# Editing a minibinder against a HicB family antitoxin

The target is a bacterial HicB family antitoxin from a type II toxin-antitoxin system.

Target sequence: MKYKGYEAIIEYDEEDRLFFGRVINIKDIIVFDGLSVDELEQSFQDVIDEYLADCQALNKTPEKPLSKSSSSINAG

Starting binder sequence: SNPKELLEKIKNGEDISGVSDEEIIEVFLENFPDESPEVVKEVTQKLLEQLPKRKGKRKERVRLKQIRRMLENPEEFKELIKANQ

Computed backbone of the complex, before any changes:
Amino acid sequence: MKYKGYEAIIEYDEEDRLFFGRVINIKDIIVFDGLSVDELEQSFQDVIDEYLADCQALNKTPEKPLSKSSSSINAG
Amino acid sequence: SNPKELLEKIKNGEDISGVSDEEIIEVFLENFPDESPEVVKEVTQKLLEQLPKRKGKRKERVRLKQIRRMLENPEEFKELIKANQ
């Protein structure tokens, strides 16, 4: 799952019928959840937008994930 | 209750809403004995701060499941440790 260059790993929990995710390849701990794929995607976008807004408010440079150009395309 | 008993409750998906952050930190300290205790405590506190503490049964279940996930997949927690050293 990708948004604004950030990636997240997703898990589905059958017991609670709940999706939960964690943003990867950054130092900060950013987590989110949703009851459906659509809600989960919205939650992901919301936490990233909130993270970026918080960084701006604190005059902090947001972390950039390292894997932007490592998306799996065979550029030959 | 000791950290080993709490770990079993977490693994079984039992309700931990009455468990303090300090008790959860002790579980992580017990499960990552080869890591710096100060860093384990710091990273666990940061994790708990990001987990939902707000209203709703769902938020309590998400909190439990995120904690369980880190304990059952220690490589993920170790990556956070490395990132915060």

All structures and binding effects described here were predicted by computation, and none was measured.

## Helix 4 and the loop before it

The first mutant changed the binder's Ser36 to Asp, Arg61 to Lys and Gln66 to His. Ser36 had no steady contact, Arg61 formed a salt bridge with target Asp16, and Gln66 lay against target Phe20 and Val31 while hydrogen-bonding to the Gly21 backbone. The edits left a much stronger predicted binder, which became the current lead. Lys61 kept the bridge, His66 kept the packing, and binder Lys46 and Pro52 gained contacts. A flat histidine ring may suit this nonpolar patch, but no edit was tested alone.

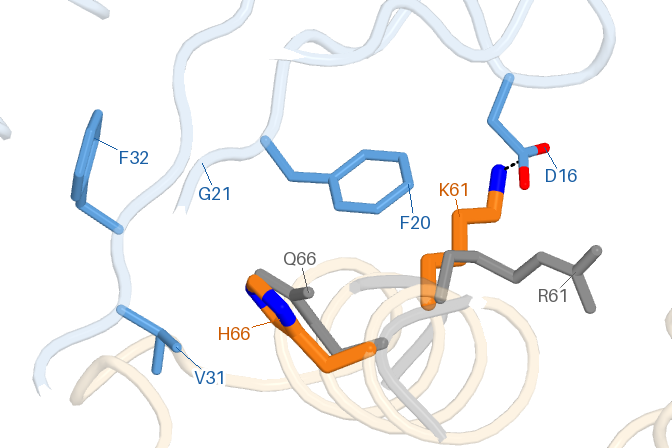
Gln66 to His and Arg61 to Lys near target Asp16, Phe20 and Val31, with old side chains gray, new ones orange and target residues blue. Only one of the repeated predictions is pictured each time, with dashes for its possible hydrogen bonds; the text counts only contacts that most of the models share.

Next came Arg54 to Asp. This loop arginine had a salt bridge and a backbone hydrogen bond with target Asp33, and also bonded to target Ser43. The modelled hold on the target tightened, and the edit was carried forward. Asp54 had no lasting partner, while binder Leu51 settled onto target Val31 and the Lys46 and Pro52 contacts disappeared. The loop may have found a better position, though the contacts do not readily explain the gain.

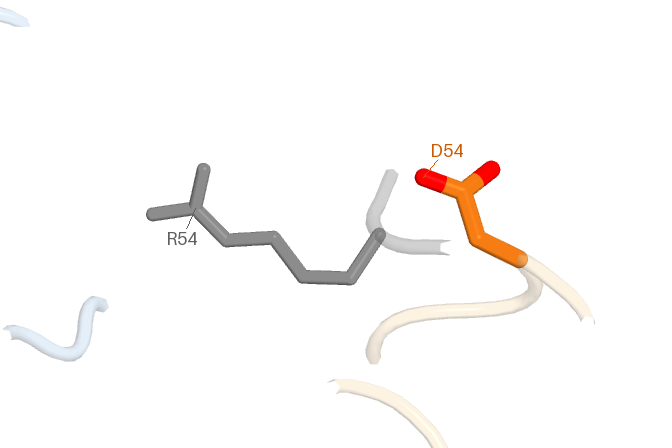
Arg54 to Asp, with the old binder laid onto the new pose and no target residue close enough to draw.

Arg58 to Gly and Lys59 to Phe replaced two salt-bridge partners of target Asp33. Arg58 also reached target Glu39 and Leu35. This mutant's predicted affinity sank far below the current lead's. Neither new residue engaged the target, so the lost charge pairs probably mattered, and glycine may also have loosened the helix.

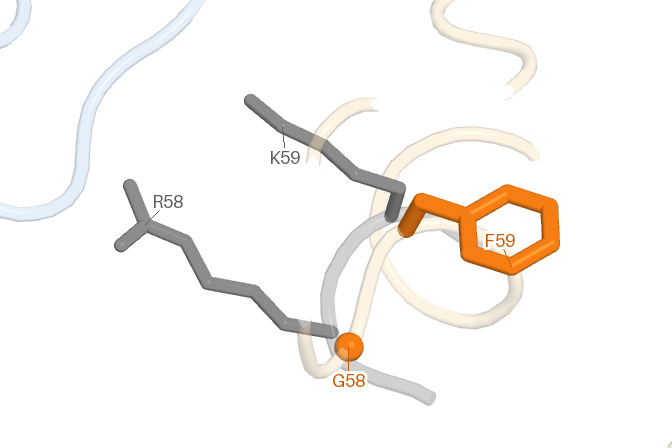
Arg58 to Gly and Lys59 to Phe, with the old binder laid onto the new pose and no target residue close enough to draw.

Arg58 to Tyr revisited that site, paired with Ala83 to Leu in helix 5, where alanine touched only target Lys27. The substitutions enhanced computed affinity, and both joined the current lead. Tyr58 rested against target Leu18, Asp33 and Leu35 and hydrogen-bonded to Asp33, while Leu83 spread across target Asn25, Ile26 and Lys27. Tyrosine's ring and hydroxyl seem suited to a site that mixes leucines with an acid, although the extra packing at 83 could equally have helped.

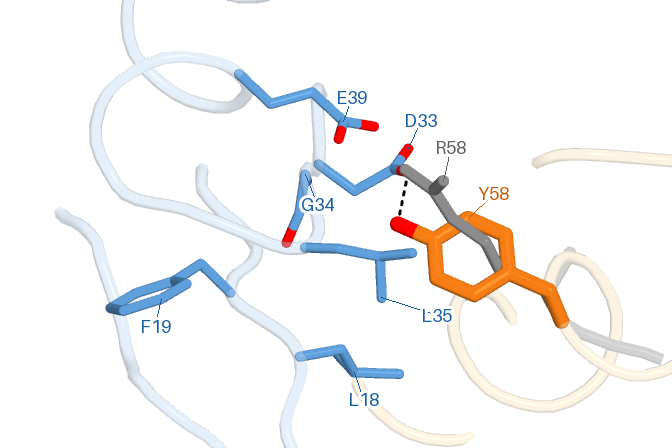
Arg58 to Tyr beside target Leu18, Asp33, Leu35 and Glu39.

## Helix 3 and the target's strands

One mutant combined Leu47 to Lys, Leu51 to Ser and Lys65 to Glu. The leucines covered target Ile29 and Val31, respectively, and Lys65 lay on target Phe20 while pairing with Asp13, Glu15 and Asp16. The combination sharply weakened predicted affinity, and the binder could not be placed reliably. An acid facing three acids should be repelled, and polar side chains would cover the nonpolar pair poorly.

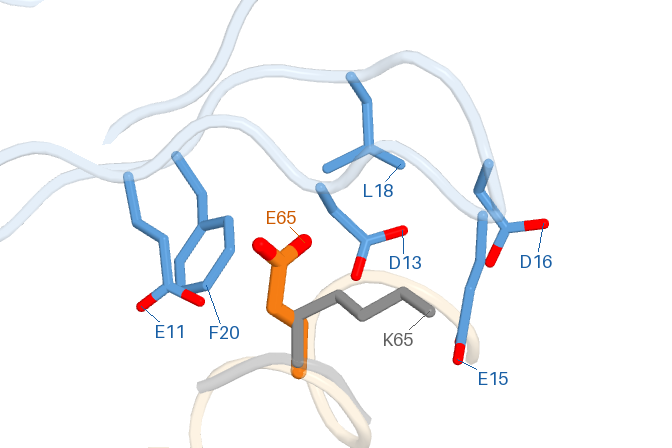
Lys65 to Glu, laid onto the earlier design's pose, near target Asp13, Glu15, Asp16 and Phe20.

Leu51 to Met, Tyr58 to His and Leu83 to Ala altered the contacts with target Val31, the Asp33 patch and the Lys27 loop, respectively. With these edits, modelled affinity fell steeply. Met51 only grazed Val31, His58 kept the Asp33 hydrogen bond but missed target Leu18, and Ala83 reached only Lys27. Thinner packing at these sites was the likely cost.

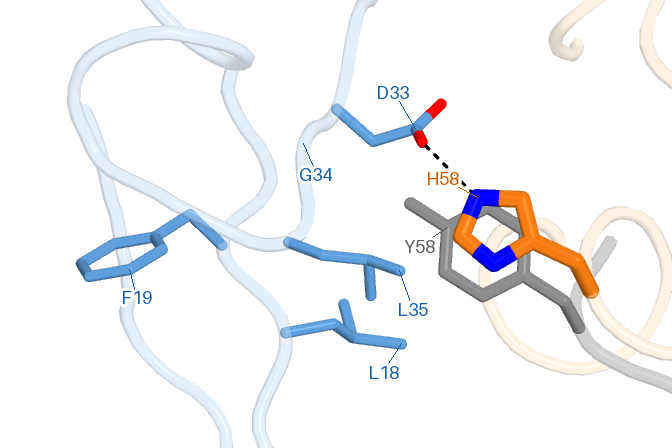
Tyr58 to His beside target Leu18, Asp33 and Leu35.

Val43 to Arg and Val62 to Met enlarged two valines, the first just brushing target Ile29 and the second seated on target Leu18 and Asp33. The pair left a far weaker predicted binder. Arg43 reached Ile29 and the target's Lys27 backbone, and Met62 kept valine's partners, but binder Tyr58 lost its Leu18 contact and Asp33 hydrogen bond. Methionine may have crowded the tyrosine one helical turn away.

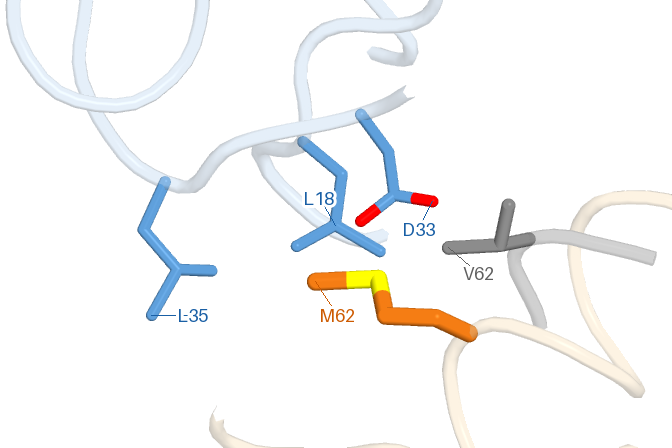
Val62 to Met near target Leu18, Asp33 and Leu35.

## The acidic patch and target Arg22

Lys65 to Arg, Leu80 to Ile and Asn84 to Gln came together. Lys65 faced the target's acidic cluster, Leu80 touched target Ile29, and Asn84 hydrogen-bonded to the target's Lys27 backbone. The predicted effect was a much looser hold. Most of those contacts survived and Ile80 added target Arg22, but binder Arg68 lost target Glu15 and binder Met70 left Arg22. These small shifts hardly explain so large a drop.

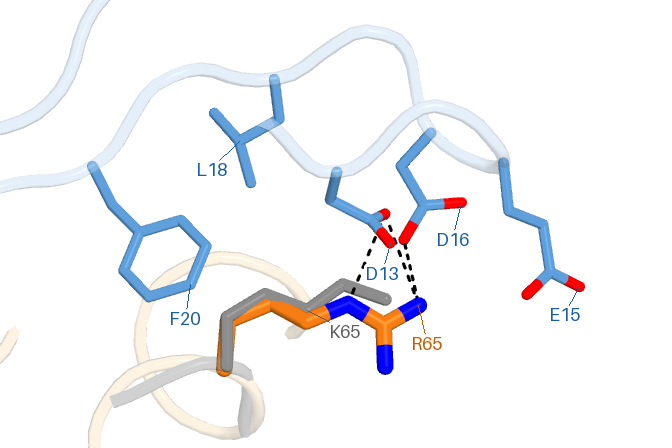
Lys65 to Arg among target Asp13, Glu15, Asp16 and Phe20.

Glu76 to Tyr was tried alone. The glutamate touched target Ile9 and formed a salt bridge with target Arg22. The mutant's expected affinity dropped far below the current lead's. Tyr76 leaned on Arg22 and bonded to the target's Val23 backbone, while binder Gln50, Leu51 and Tyr58 each lost an interaction. The new contacts apparently could not make up for the missing charge pair and the shifted fit.

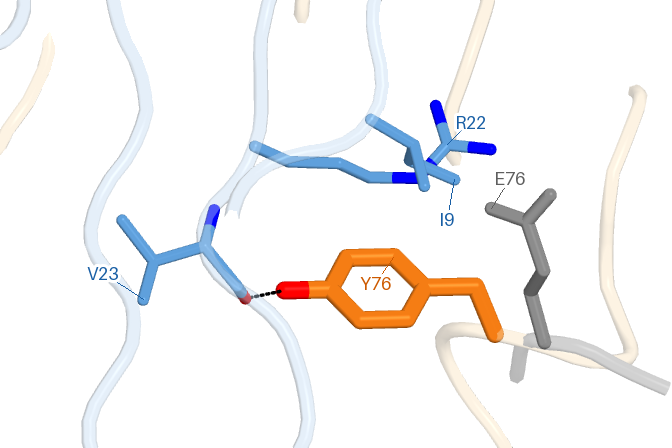
Glu76 to Tyr beside target Ile9, Arg22 and Val23.

Tyr58 to Glu came with Arg68 to Leu and Arg69 to Ile. Tyr58 bonded to target Asp33, Arg68 paired with target Asp13 and Glu15, and Arg69 met target Glu11 and Phe20. The edits greatly weakened computed affinity, and no dependable bound arrangement emerged. Each made the binder more negative opposite target acids, a plausible shared cause.

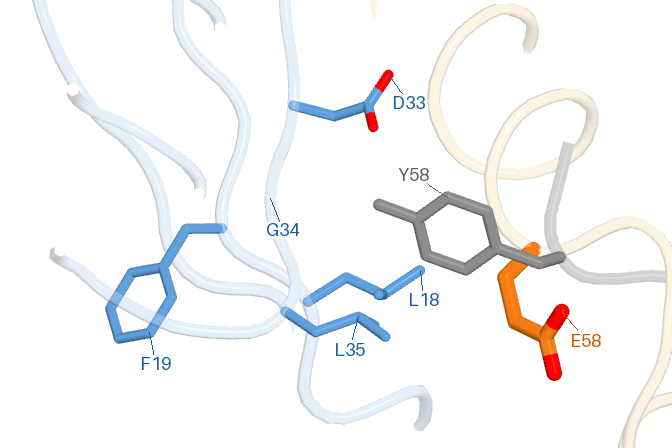
Tyr58 to Glu near target Leu18, Asp33 and Leu35.

## Around target Phe20, Ile29 and Val31

Tyr58 to Arg restored the original residue at the Asp33 patch, alongside His66 to Trp, where histidine sat against target Phe20, Gly21 and Val31. With both, predicted affinity fell a long way. Arg58 regained its salt bridges but lacked tyrosine's contact with target Leu18. Trp66 extended to target Arg22, while binder Leu51 slipped off Val31. The larger ring may have disturbed the fit, though its effect cannot be separated from the reversal at 58.

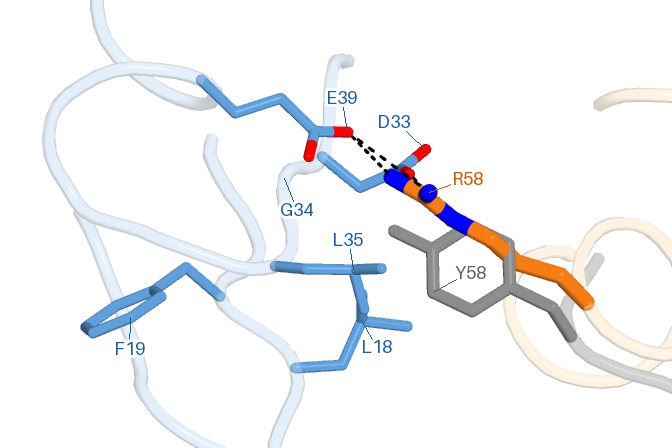
Tyr58 to Arg beside target Leu18, Asp33, Leu35 and Glu39.

Gln50 to Asn, Lys65 to Gln and His66 to Asp changed residues resting on target Ile29, the acidic cluster and the Phe20 patch, respectively. They left a much weaker binder in the model, with no trustworthy placement. Glutamine cannot form lysine's salt bridges, and burying aspartate against nonpolar residues was probably costly too.

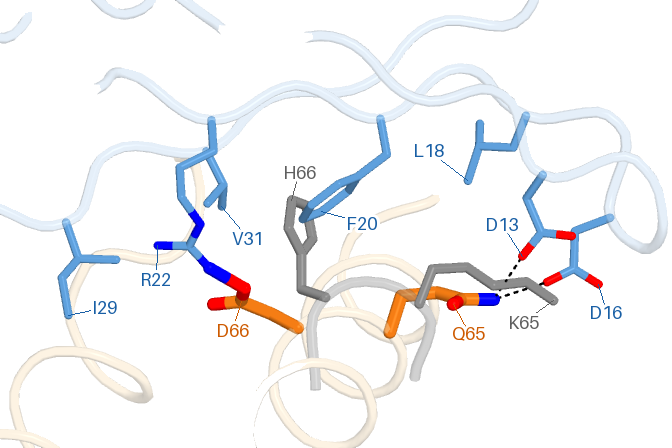
Lys65 to Gln and His66 to Asp near target Asp13, Asp16, Phe20 and Val31.

Leu47 to Pro changed a single helix 3 residue lying against target Ile29. The predicted hold became far looser, and the binding geometry was uncertain. Proline lacks the backbone hydrogen that a helix relies on, so damage to the fold may have mattered as much as losing leucine.

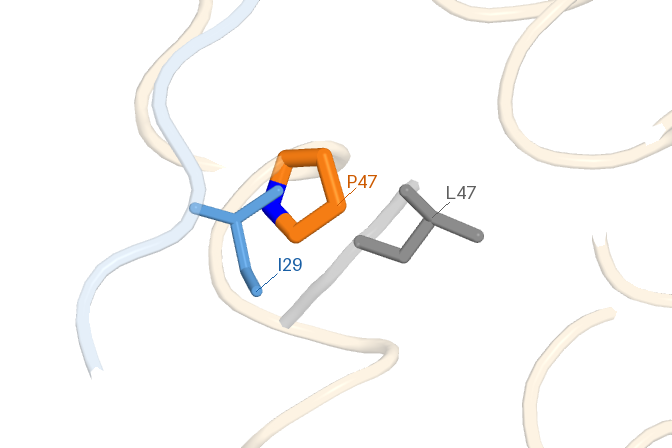
Leu47 to Pro beside target Ile29.

## Across helices 4 and 5

Val62 to Leu and Glu76 to Asn replaced the valine on target Leu18 and Asp33 and the acid paired with target Arg22. This mutant's computed affinity landed far below the current lead's. Leu62 lost Leu18, and binder Tyr58 lost the same contacts as it had beside methionine, again suggesting crowding. Asn76 hydrogen-bonded to target Glu11 and Arg22 but, like tyrosine, supplied no negative charge.

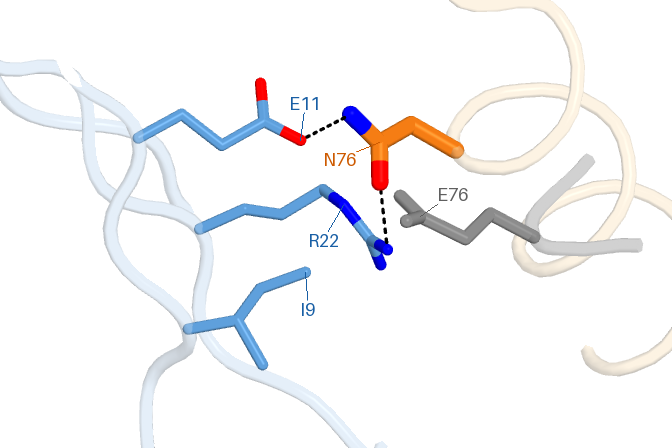
Glu76 to Asn near target Ile9, Glu11 and Arg22.

Glu79 to Arg reversed the charge of a residue that only skimmed target Asn25. The substitution greatly reduced predicted affinity. Arg79 found no stable partner, binder Arg69 ended up near the similarly charged target Arg22, and binder Leu51, Lys65 and His66 each lost a contact. Glu79 may have helped balance the local charge despite touching so little.

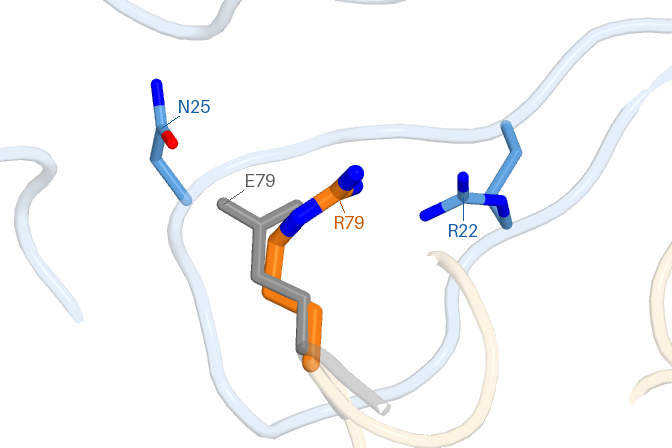
Glu79 to Arg near target Arg22 and Asn25.

His66 to Met and Arg68 to Asn swapped the ring on the target's Phe20 patch and a partner of target Asp13 and Glu15. Together they weakened modelled affinity severely. Met66 kept target Phe20 and Val31 but missed Gly21, and Asn68 made no consistent contact. The lost salt bridges were a likely cause, perhaps along with the lost ring.

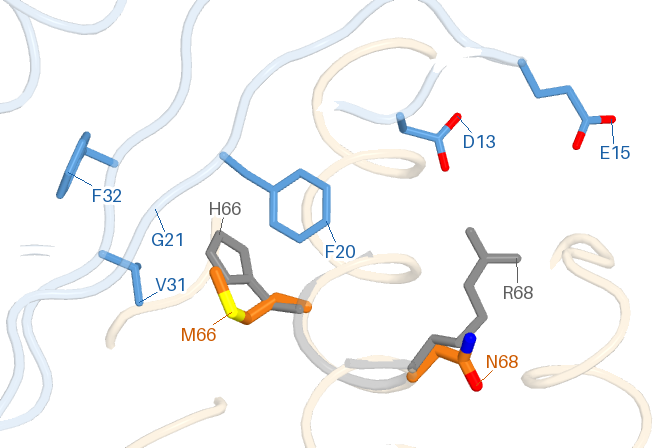
His66 to Met and Arg68 to Asn near target Asp13, Glu15, Phe20, Gly21 and Val31.

Lys65 to Asn and Leu80 to Phe edited the residues on the target's acidic cluster and Ile29, respectively. With this pair, expected affinity fell heavily, and no convincing complex formed. Asparagine is probably too short and neutral to serve the acids, and phenylalanine may have been too bulky.

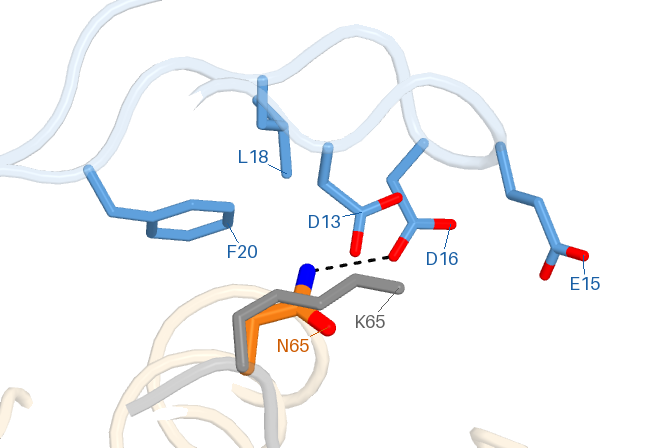
Lys65 to Asn among target Asp13, Glu15, Asp16 and Phe20.

## The whole interface

The best design overall was the fourth mutant, predicted to bind far better than the start. It carried Ser36 to Asp, Arg54 to Asp, Arg58 to Tyr, Arg61 to Lys, Gln66 to His and Ala83 to Leu.

Final binder sequence: SNPKELLEKIKNGEDISGVSDEEIIEVFLENFPDEDPEVVKEVTQKLLEQLPKDKGKYKEKVRLKHIRRMLENPEEFKELIKLNQ

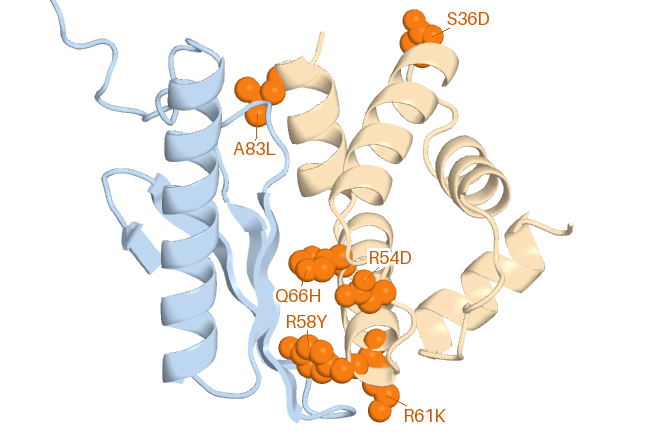
The final complex, with the target pale blue, the binder pale orange and side chains that differ from the start as orange spheres.

The predictions favored a positive face on binder helix 4, with Lys59, Lys61, Lys65, Arg68 and Arg69 meeting the target's acids. Near target Arg22 they favored the opposite charge, with glutamates at binder positions 76 and 79, each supported by a single-edit mutant.

The packing preferences came mostly from combined edits and were less certain. They pointed to tyrosine at binder position 58 beside a compact valine at 62 on target Leu18 and Asp33, and histidine at 66 over target Phe20 and Val31. Leucines at 47, 51, 80 and 83 covered the target's stretch from Asn25 to Val31.

The models argued against neutral or acidic residues facing the target's acidic cluster, larger side chains at 62 and proline in helix 3. Even conservative swaps called for caution, since added contacts often came with losses elsewhere along the interface.